The target is a flavin reductase from Eubacteriales. Its binding site is a mostly helical surface, bordered by loops and a short stretch of strand, that mixes nonpolar and charged side chains.

Target sequence: MIFCLAKEERSCYNRLIMQGKAGPQMEKKNMLVLFGSPRPHGATALLLRTFLQKVDPEAIQVTTFDAYRGNYHPCTACGYCQTHEACVFHDLDEFDRELRAADYLVIAAPVYHMSFPAPCKAVMDRWQRYFEARFAMGIRPPIEKPKTAAFLTAYGSSNPEGAHMMTRQLELAFTVMNTKLEHVVEWPHTDRTGTTEIPPEVMEKAHQAALAMTEKT

Starting design, a 93-residue minibinder: GDEEEAAAEARTLKQAGVYAMEILIERDVDIEPEEVEQIFDLLEEFIERQGPRGIDPDDLRDIARALVEAALRRPDIDQDRIDEIAEVLAEAS

This is the structural model for those sequences.
Amino acid sequence: MIFCLAKEERSCYNRLIMQGKAGPQMEKKNMLVLFGSPRPHGATALLLRTFLQKVDPEAIQVTTFDAYRGNYHPCTACGYCQTHEACVFHDLDEFDRELRAADYLVIAAPVYHMSFPAPCKAVMDRWQRYFEARFAMGIRPPIEKPKTAAFLTAYGSSNPEGAHMMTRQLELAFTVMNTKLEHVVEWPHTDRTGTTEIPPEVMEKAHQAALAMTEKT
Amino acid sequence: GDEEEAAAEARTLKQAGVYAMEILIERDVDIEPEEVEQIFDLLEEFIERQGPRGIDPDDLRDIARALVEAALRRPDIDQDRIDEIAEVLAEAS
């Protein structure tokens, strides 16, 4: 018996769905991750993987940029982006394309000396082009697609001041990137908890941030 | 000449942009990206009206603060709002 339920309105719909034919394609949302840790199996990486456990891969395409694996120049303050909607260096053109296409931006980085690790910061410094697009070139906005962001950070001490300072740096940069930082997830005390097993309360915060960020997908 | 005036205007606009970004972060308000763009538009429009030489550089941070604070109270930015804010700032100077 192929008819399923309610006679008139259910039978035709159910048969079409059950044929397994793809209906109109649902457009996936795009999430760009900037991974700014030198340790692919450290606390920052575990925090990111935990966050991603609640990101639905059927609804969201995740692209990860590893700041430690790239071969790119830091910003040289050359001024090229004051008159061109581009960097003089093309080694982050793919990152720029992914950033422009992203609905979600995730920054995952440990706290090194109250700040981002140098390779992560080198990528962030290249965001100068968006400031120049807005204020030197009058491009409004520099990046057309609005996005929401999450910041995931792990650190050894009990002092949250480094994570707070990094949060402020991201908020500042995001004002010219059409981005709102909505979620910050911290894993403090890794000197005491270790880095191989995420504490349940940190896991819950990471899961809740991912769900809250993506539930409007 | 005209090139020197354009360069001065560009420097003023960029510096005002930096101040507006900093003030937004100091305020730590829940603001949407489109509202941030409206604040930048207001700032740019005010500076264009005054001309870069019509603004004392020592006042630029205070002007940026006044514009950001006014926009946060009245986030619907349009020409009438810009005129209203410009009038208030002219009276304060």
């Amino acid at each position: 018996m192929i008819f399923c339920l309610a006679k008139e309105e259910r039978s035709c719909y159910n048969r079409l769905i059950m044929q397994g034919k793809a209906g109109p394609q649902m457009e996936k949302k795009n999430m760009l991750v900037l991974f700014g840790s030198p340790r692919p199996h450290g606390a920052t990486a575990l925090l990111l993987r935990t966050f991603l456990q609640k990101v639905d891969p059927e609804a969201i395409q995740v692209t990860t940029f590893d700041a430690y694996r790239g071969n790119y120049h830091p910003c040289t303050a050359c001024g090229y982006c004051q008159t061109h909607e581009a960097c003089v260096f093309h080694d982050l053109d793919e990152f720029d394309r992914e950033l422009r296409a992203a609905d979600y931006l995730v920054i995952a980085a440990p706290v090194y000396h109250m700040s981002f690790p140098a390779p992560c910061k080198a990528v962030m410094d290249r965001w100068q082009r968006y400031f120049e697009a807005r204020f030197a070139m009058g491009i409004r906005p520099p990046i057309e697609k609005p996005k929401t962001a999450a910041f995931l950070t792990a650190y050894g001490s009990s002092n949250p001041e480094g994570a707070h300072m990094m949060t402020r740096q991201l908020e500042l940069a995001f004002t010219v990137m059409n981005t709102k930082l909505e979620h910050v997830v911290e894993w403090p005390h890794t000197d005491r908890t270790g880095t191989t097993e995420i504490p349940p309360e940190v896991m819950e915060k990471a899961h809740q941030a991912a769900l809250a960020m993506t539930e409007k997908t | 000449g005209d090139e020197e005036e354009a360069a001065a205007e560009a420097r003023t606009l960029k510096q005002a942009g930096v101040y507006a970004m900093e003030i937004l972060i100091e305020r730590d308000v829940d603001i949407e990206p489109e509202e941030v763009e409206q604040i930048f538009d207001l700032l740019e429009e005010f500076i264009e009206r005054q001309g870069p030489r019509g603004i004392d550089p020592d006042d630029l941070r205070d002007i940026a603060r006044a514009l950001v604070e006014a926009a946060l109270r009245r986030p619907d930015i349009d020409q009438d709002r810009i005129d209203e804010i410009a009038e208030v700032l002219a009276e304060a100077s």

The binder's first helix lies against target F131, F135 and L172. The following loop passes target K180, and the second helix runs past target T175 toward R134 and R140.

Every structure and every verdict on binding here comes from computation, with nothing measured. Each mutant is made from the best design so far and compared with it, and mutations carry forward only where stated.

## D28W

Binder D28 sits in the loop, near the like charge of target E171. Should I expect D28W to leave binding intact, or change it?

Prediction: Change it, much for the worse. No reliable binding mode emerges. Any relief of charge repulsion may be outweighed by the difficulty of fitting tryptophan into this loop.

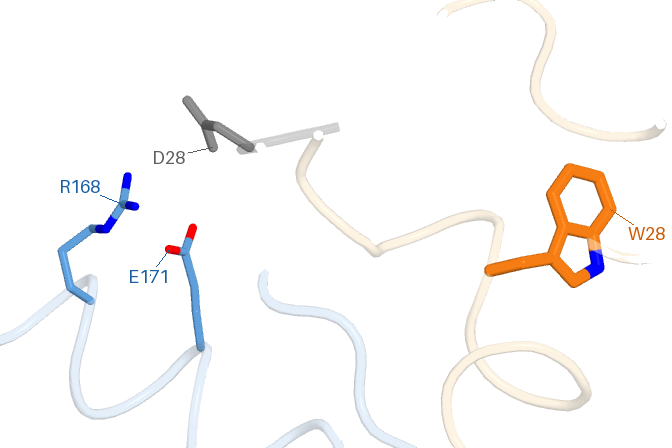
D28W laid onto the earlier pose, with the old side chain gray, the new one orange, and target R168 and E171 blue. Throughout, dashed lines are the polar contacts of just the one model drawn; the discussion ignores those that don't recur across predictions.

## I31D

Binder I31, also in the loop, only grazes target K180. True or false: I31D weakens predicted binding.

Prediction: True, it becomes far weaker. The binder's placement turns uncertain. Since isoleucine makes so little target contact, it may instead support the binder's own fold, a job poorly suited to charged aspartate.

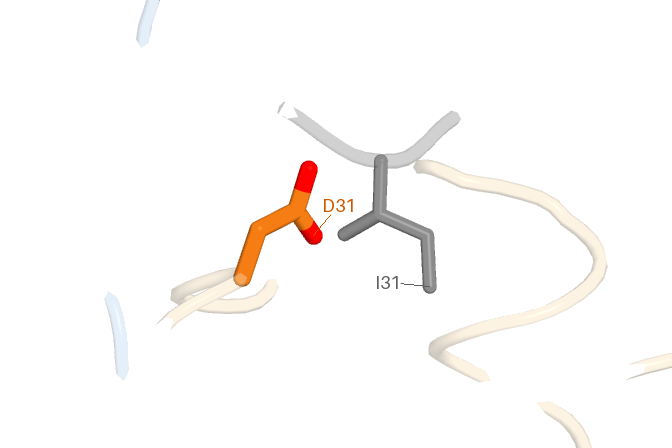
I31D laid onto the earlier pose, with no target residue near enough to draw.

## E37D

In the second helix, binder E37 forms a salt bridge with target R134 and rests against P141. Weaker or stronger: the binder with E37D?

Prediction: Weaker. Aspartate keeps the bridge and adds a backbone hydrogen bond to target R134, but loses P141, while binder F40 loses its packing against R134. Glutamate's extra carbon probably supplies useful reach.

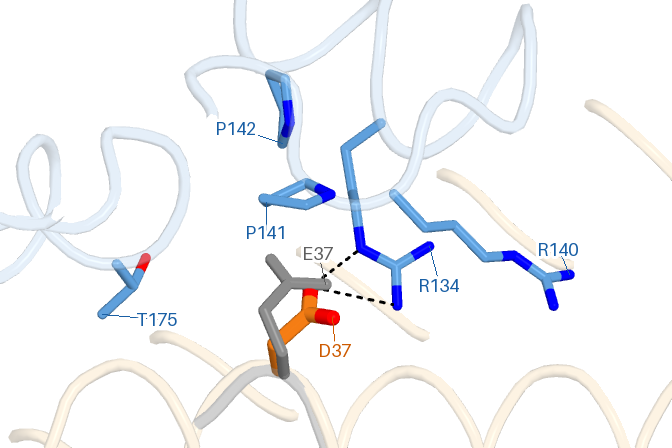
E37D with target R134, R140 and P141.

## D30Y

Binder D30 forms a salt bridge from the loop to target K180. Should I expect D30Y to preserve binding, or alter it?

Prediction: Alter it, greatly for the worse. The complex has no dependable arrangement. Neutral tyrosine cannot replace the charge pair, and its bulk may also disturb the loop.

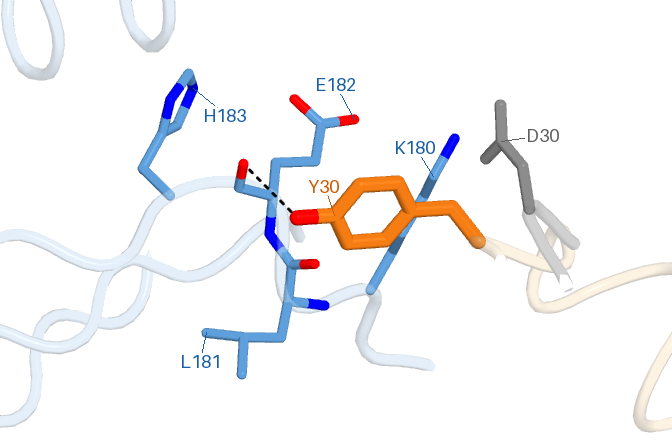
D30Y with target K180, L181, E182 and H183.

## F40V

Binder F40, in the second helix, nestles against target R134, F135 and T175. True or false: F40V makes the design a weaker binder in the model.

Prediction: True, by a wide margin. No convincing docking remains. Valine is still nonpolar, but is probably too short to fill the ring's space, and it favors helices less.

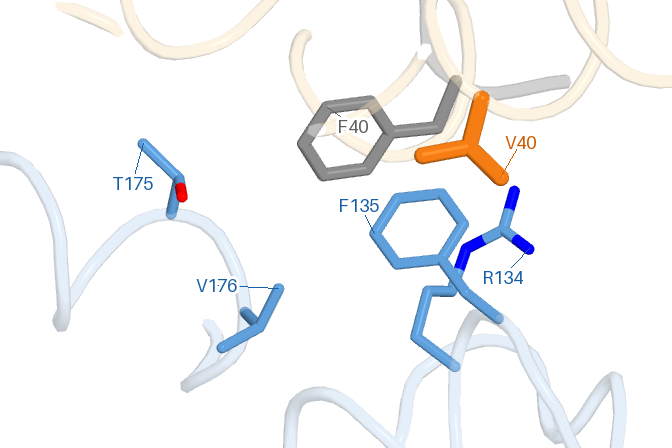
F40V laid onto the earlier pose, with target R134, F135 and T175.

## I25R

Binder I25, in the first helix, lies against target R168, E171 and L172. Weaker or stronger: the binder with I25R?

Prediction: Far weaker. The binder has no trustworthy position on the target. Arginine could in principle pair with target E171, but a long, positive side chain likely fits poorly beside R168 and nonpolar L172.

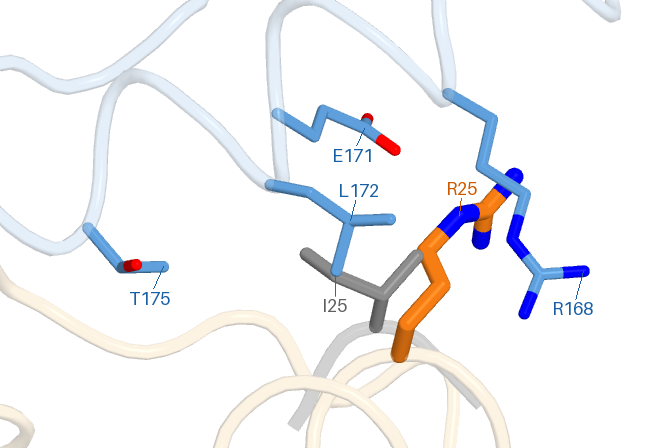
I25R with target R168, E171 and L172.

## E26D+P33A+E37V

Binder E26, in the first helix, has no lasting target contact. In the second, P33 meets target N178, T179 and K180, and E37 engages target R134 and P141. Should I expect E26D+P33A+E37V to leave binding intact, or change it?

Prediction: Change it, much for the worse. The bound arrangement becomes doubtful. Losing proline's fit or glutamate's salt bridge could be responsible, but the mutations cannot be judged separately.

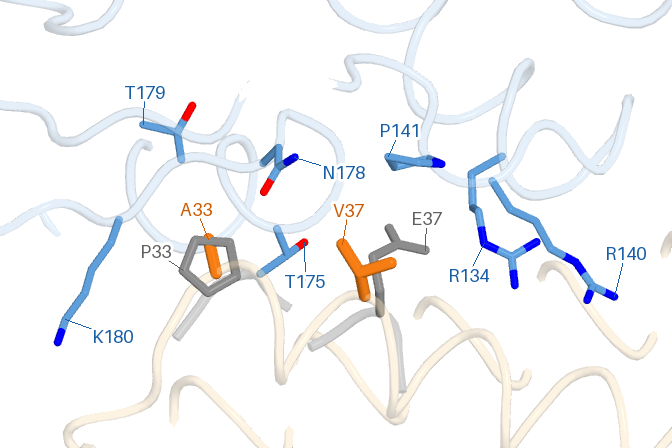
P33A+E37V with target R134, P141, N178, T179 and K180.

## V18M

Binder V18, in the first helix, touches target F131. True or false: V18M weakens predicted binding.

Prediction: False, it becomes stronger, and V18M is carried forward. Methionine touches the same target residue, so the contacts alone do not explain the gain. Its flexible chain may fit the ring more closely, or suit the helix better than valine.

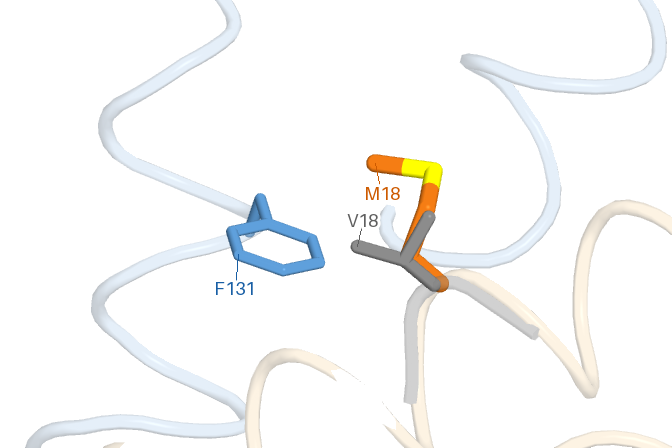
V18M with target F131.

## F40D

The ring of binder F40 lies against target R134, F135 and T175. Weaker or stronger: the binder with F40D?

Prediction: Much weaker. No credible complex results, even though aspartate might have paired with target R134. Taken with F40V, this suggests that the position needs a large nonpolar surface.

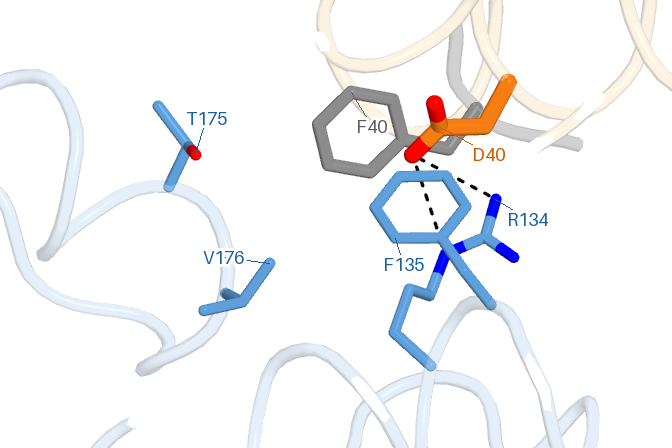
F40D with target R134, F135 and T175.

## L13F

Binder L13, in the first helix, leans on target F135. Should I expect L13F to preserve binding, or alter it?

Prediction: Alter it, for the worse. Phenylalanine still meets target F135, and binder M21 now does too. The contacts leave the decline unexplained, though the rigid ring may fit less comfortably than leucine.

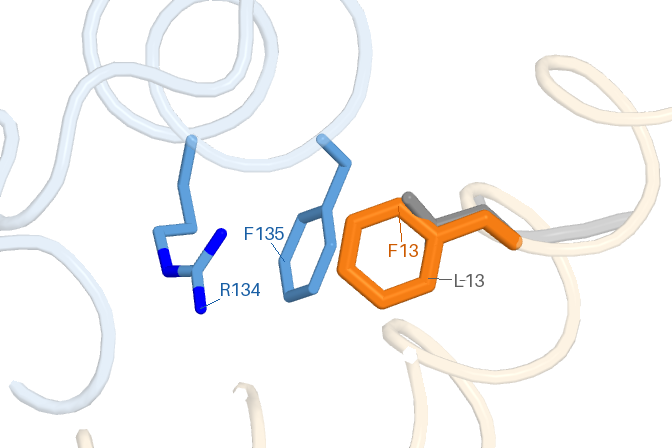
L13F with target R134 and F135.

## K14L+M21F+E37L

In the first helix, binder K14 touches target F131 and F135 and pairs with E132, while binder M21 meets target F131, L172 and V176. Binder E37 engages target R134 and P141. True or false: K14L+M21F+E37L weakens modelled binding.

Prediction: True, severely. The binder cannot be placed with any assurance. Removing the salt-bridging charges and crowding position 21 are both plausible causes, and neither is isolated.

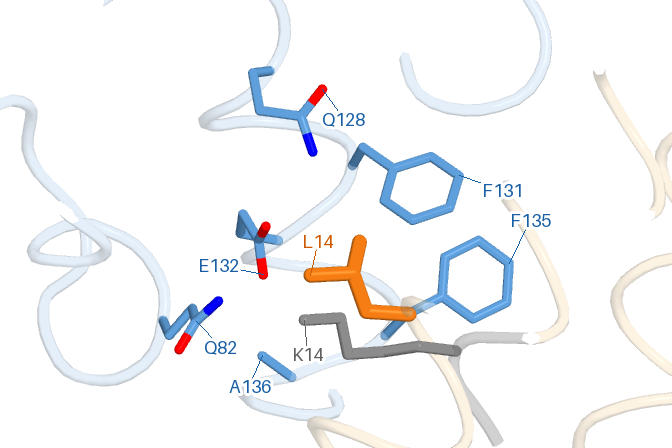
K14L with target F131, E132 and F135.

## K14R+E32Y+D41Y

Binder K14 pairs with target E132 while touching F131 and F135. The binder's loop residue E32 pairs with target K180, and its second-helix D41 with target R134 and R140. Weaker or stronger: the binder with K14R+E32Y+D41Y?

Prediction: Far weaker. Its binding mode is unresolved. Arginine retains a positive charge, so the loss of the acids is a tempting explanation, but any of the mutations could contribute.

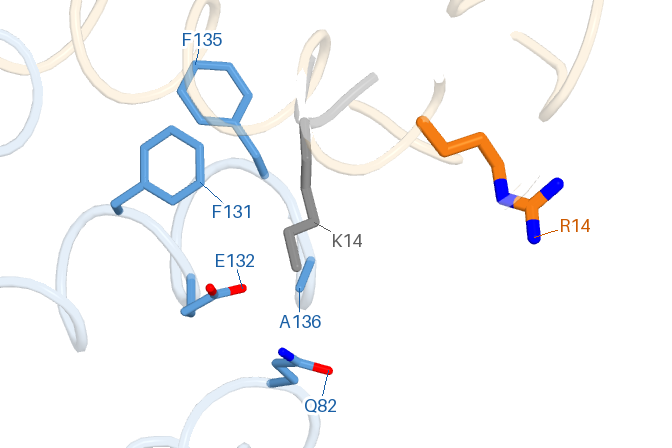
K14R laid onto the earlier pose, with target F131, E132 and F135.

## A10I

Binder A10, in the first helix, just brushes target F135. Should I expect A10I to leave binding intact, or change it?

Prediction: Change it, for the better, so A10I joins V18M in the best design so far. Isoleucine reaches target A136, probably extending the nonpolar interface. Farther away, binder D28 gains packing against target R168, and binder E32 against target K180.

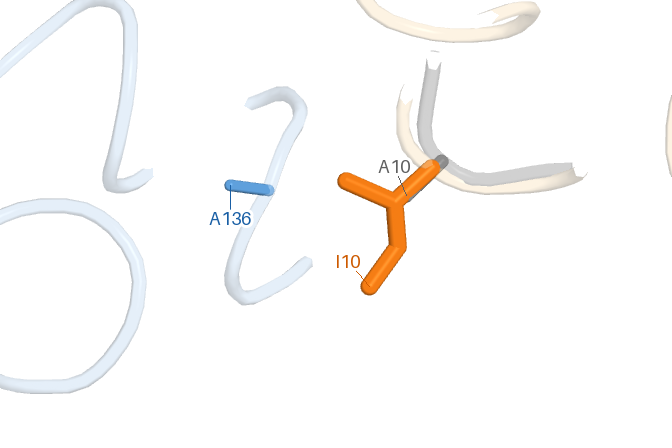
A10I with target A136.

## E44D

Binder E44, in the second helix, forms salt bridges with target R134 and R140. True or false: E44D weakens predicted binding.

Prediction: False; binding barely shifts, and this mutant is not kept. Aspartate retains the bridges and settles against target R140, while binder F40 gains a backbone hydrogen bond to target R134. Either length of acid seems to serve here.

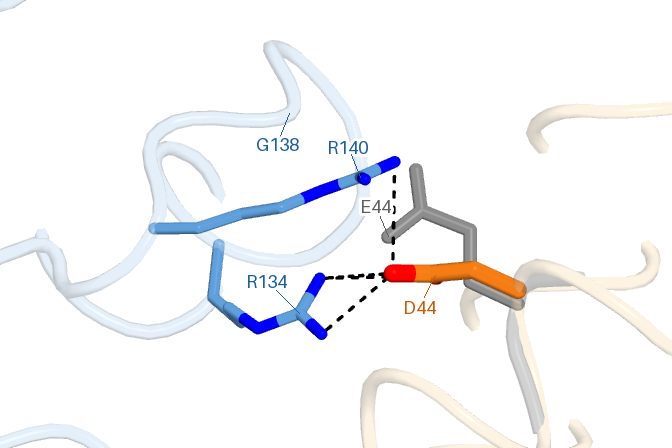
E44D with target R134, G138 and R140.

## E37D in a new setting

With A10I+V18M in place, binder E37 still pairs with target R134 and touches P141. Weaker or stronger: this binder with E37D?

Prediction: Weaker. Aspartate again keeps the bridge and adds a backbone hydrogen bond to target R134 while giving up P141. The packing recently gained by binder D28 and E32 also disappears. The repeat supports the idea that reach matters here.

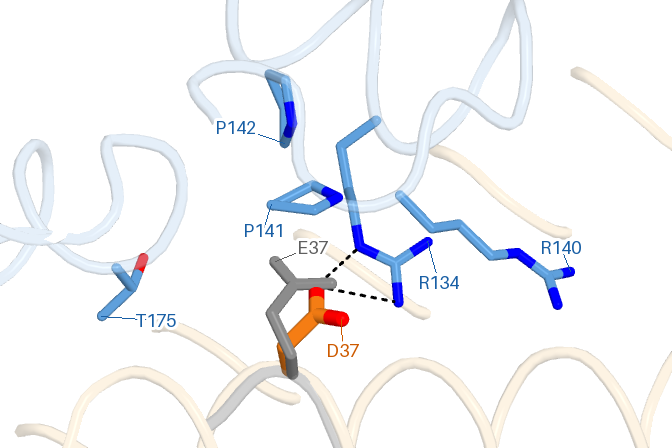
E37D with target R134, P141 and P142.

## M21Q+I25V+E44D

Binder M21 contacts target F131, L172 and V176; binder I25 contacts target R168, E171 and L172; and binder E44 pairs with target R134 and R140. Should I expect M21Q+I25V+E44D to preserve binding, or alter it?

Prediction: Alter it, for the better, and all three mutations are kept. Glutamine loses target V176 but stays against F131 and L172, adding hydrogen bonds to T175 and the L172 backbone. Valine keeps isoleucine's partners, and binder D44 and F40 gain the contacts seen with E44D alone. Since that mutation was about neutral, glutamine's hydrogen bonds are a plausible source of the gain, though I25V or the combination may matter too.

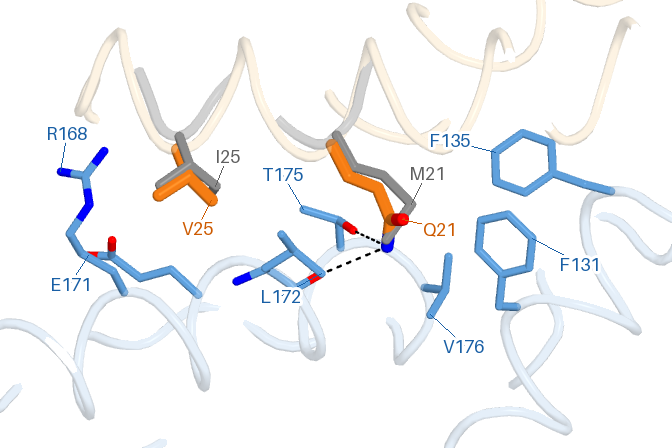
M21Q+I25V with target F131, R168, E171, L172 and T175.

## Y19H

Binder Y19, in the first helix, makes no consistent contact with the target. True or false: Y19H weakens modelled binding.

Prediction: True, it becomes far weaker. Histidine has no regular target partner either, yet binder E32 loses its packing against target K180, and binder D44 against target R140. The effect is presumably indirect, perhaps because tyrosine helps hold the binder's shape.

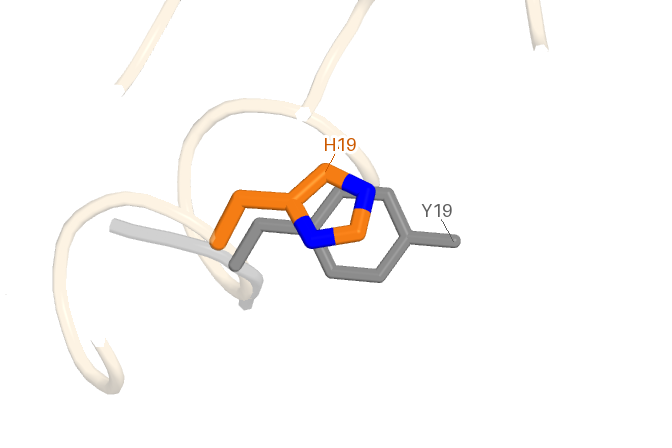
Y19H, with no target residue near enough to draw.

## K14Y+E37L+L43I

Binder K14 touches target F131 and F135 and pairs with E132. In the binder's second helix, E37 engages target R134 and P141, and L43 skims target F135. Weaker or stronger: the binder with K14Y+E37L+L43I?

Prediction: Weaker. Tyrosine spreads over target F131, E132, F135 and A136 and hydrogen-bonds to E132. Binder L37 keeps only target P141, and I43 has no stable contact. Binder I10 loses target A136, binder F40 loses its packing against target R134, and binder E32 nears the like charge of target E182. The lost salt bridges may outweigh tyrosine's added surface, although no single mutation can be blamed.

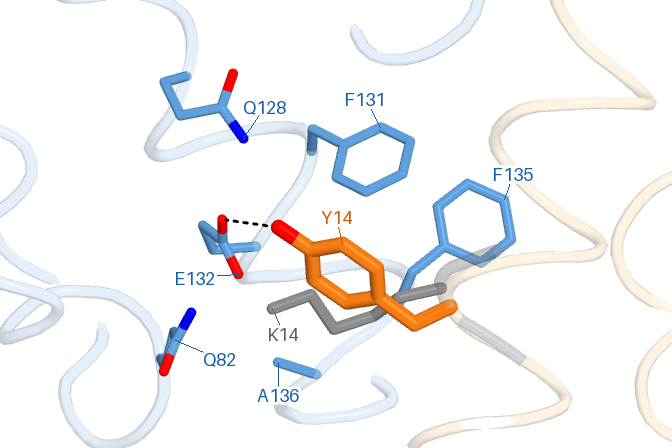
K14Y with target F131, E132, F135 and A136.

## What does this target want from a binder?

The best design overall carries A10I+V18M+M21Q+I25V+E44D. It is predicted to bind far better than the start, with a confidently modelled interface.

Final sequence: GDEEEAAAEIRTLKQAGMYAQEILVERDVDIEPEEVEQIFDLLDEFIERQGPRGIDPDDLRDIARALVEAALRRPDIDQDRIDEIAEVLAEAS

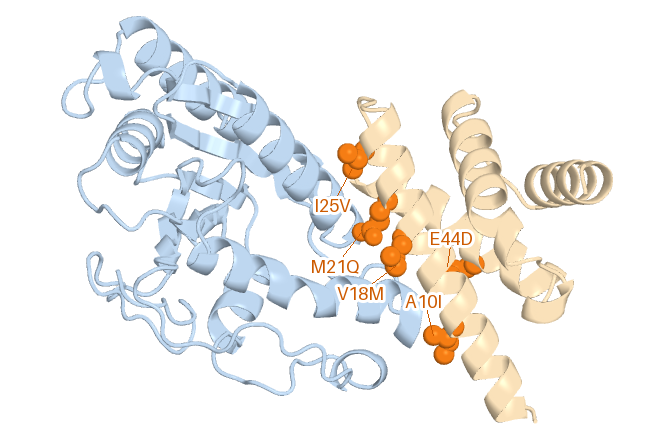
The final complex, with the target pale blue, the binder pale orange and the mutated side chains as orange spheres.

Along the binder's first helix, the predictions favor flexible or branched nonpolar side chains: I10 at target A136, L13 at target F135, M18 at target F131 and V25 at target L172. Polar groups fit where they have partners, as binder K14 does in target E132, and binder Q21 in target T175 and the L172 backbone.

In the second helix, they favor the large ring of F40 against target R134, F135 and T175, with binder P33 and V36 continuing the packing. Acids answer the target's positive charges: binder D30 and E32 in the loop face K180, while binder E37, D41 and D44 face the R134 and R140 patch. Position 37 prefers glutamate's length, whereas 44 accepts either acid.

The predictions disfavor bulky aromatics at binder positions 28 and 30, phenylalanine at 13, arginine at 25, small side chains at 40, and combinations that trade salt bridges for nonpolar or aromatic groups. They also favor keeping binder I31 and Y19, which appear to matter despite making little or no contact with the target.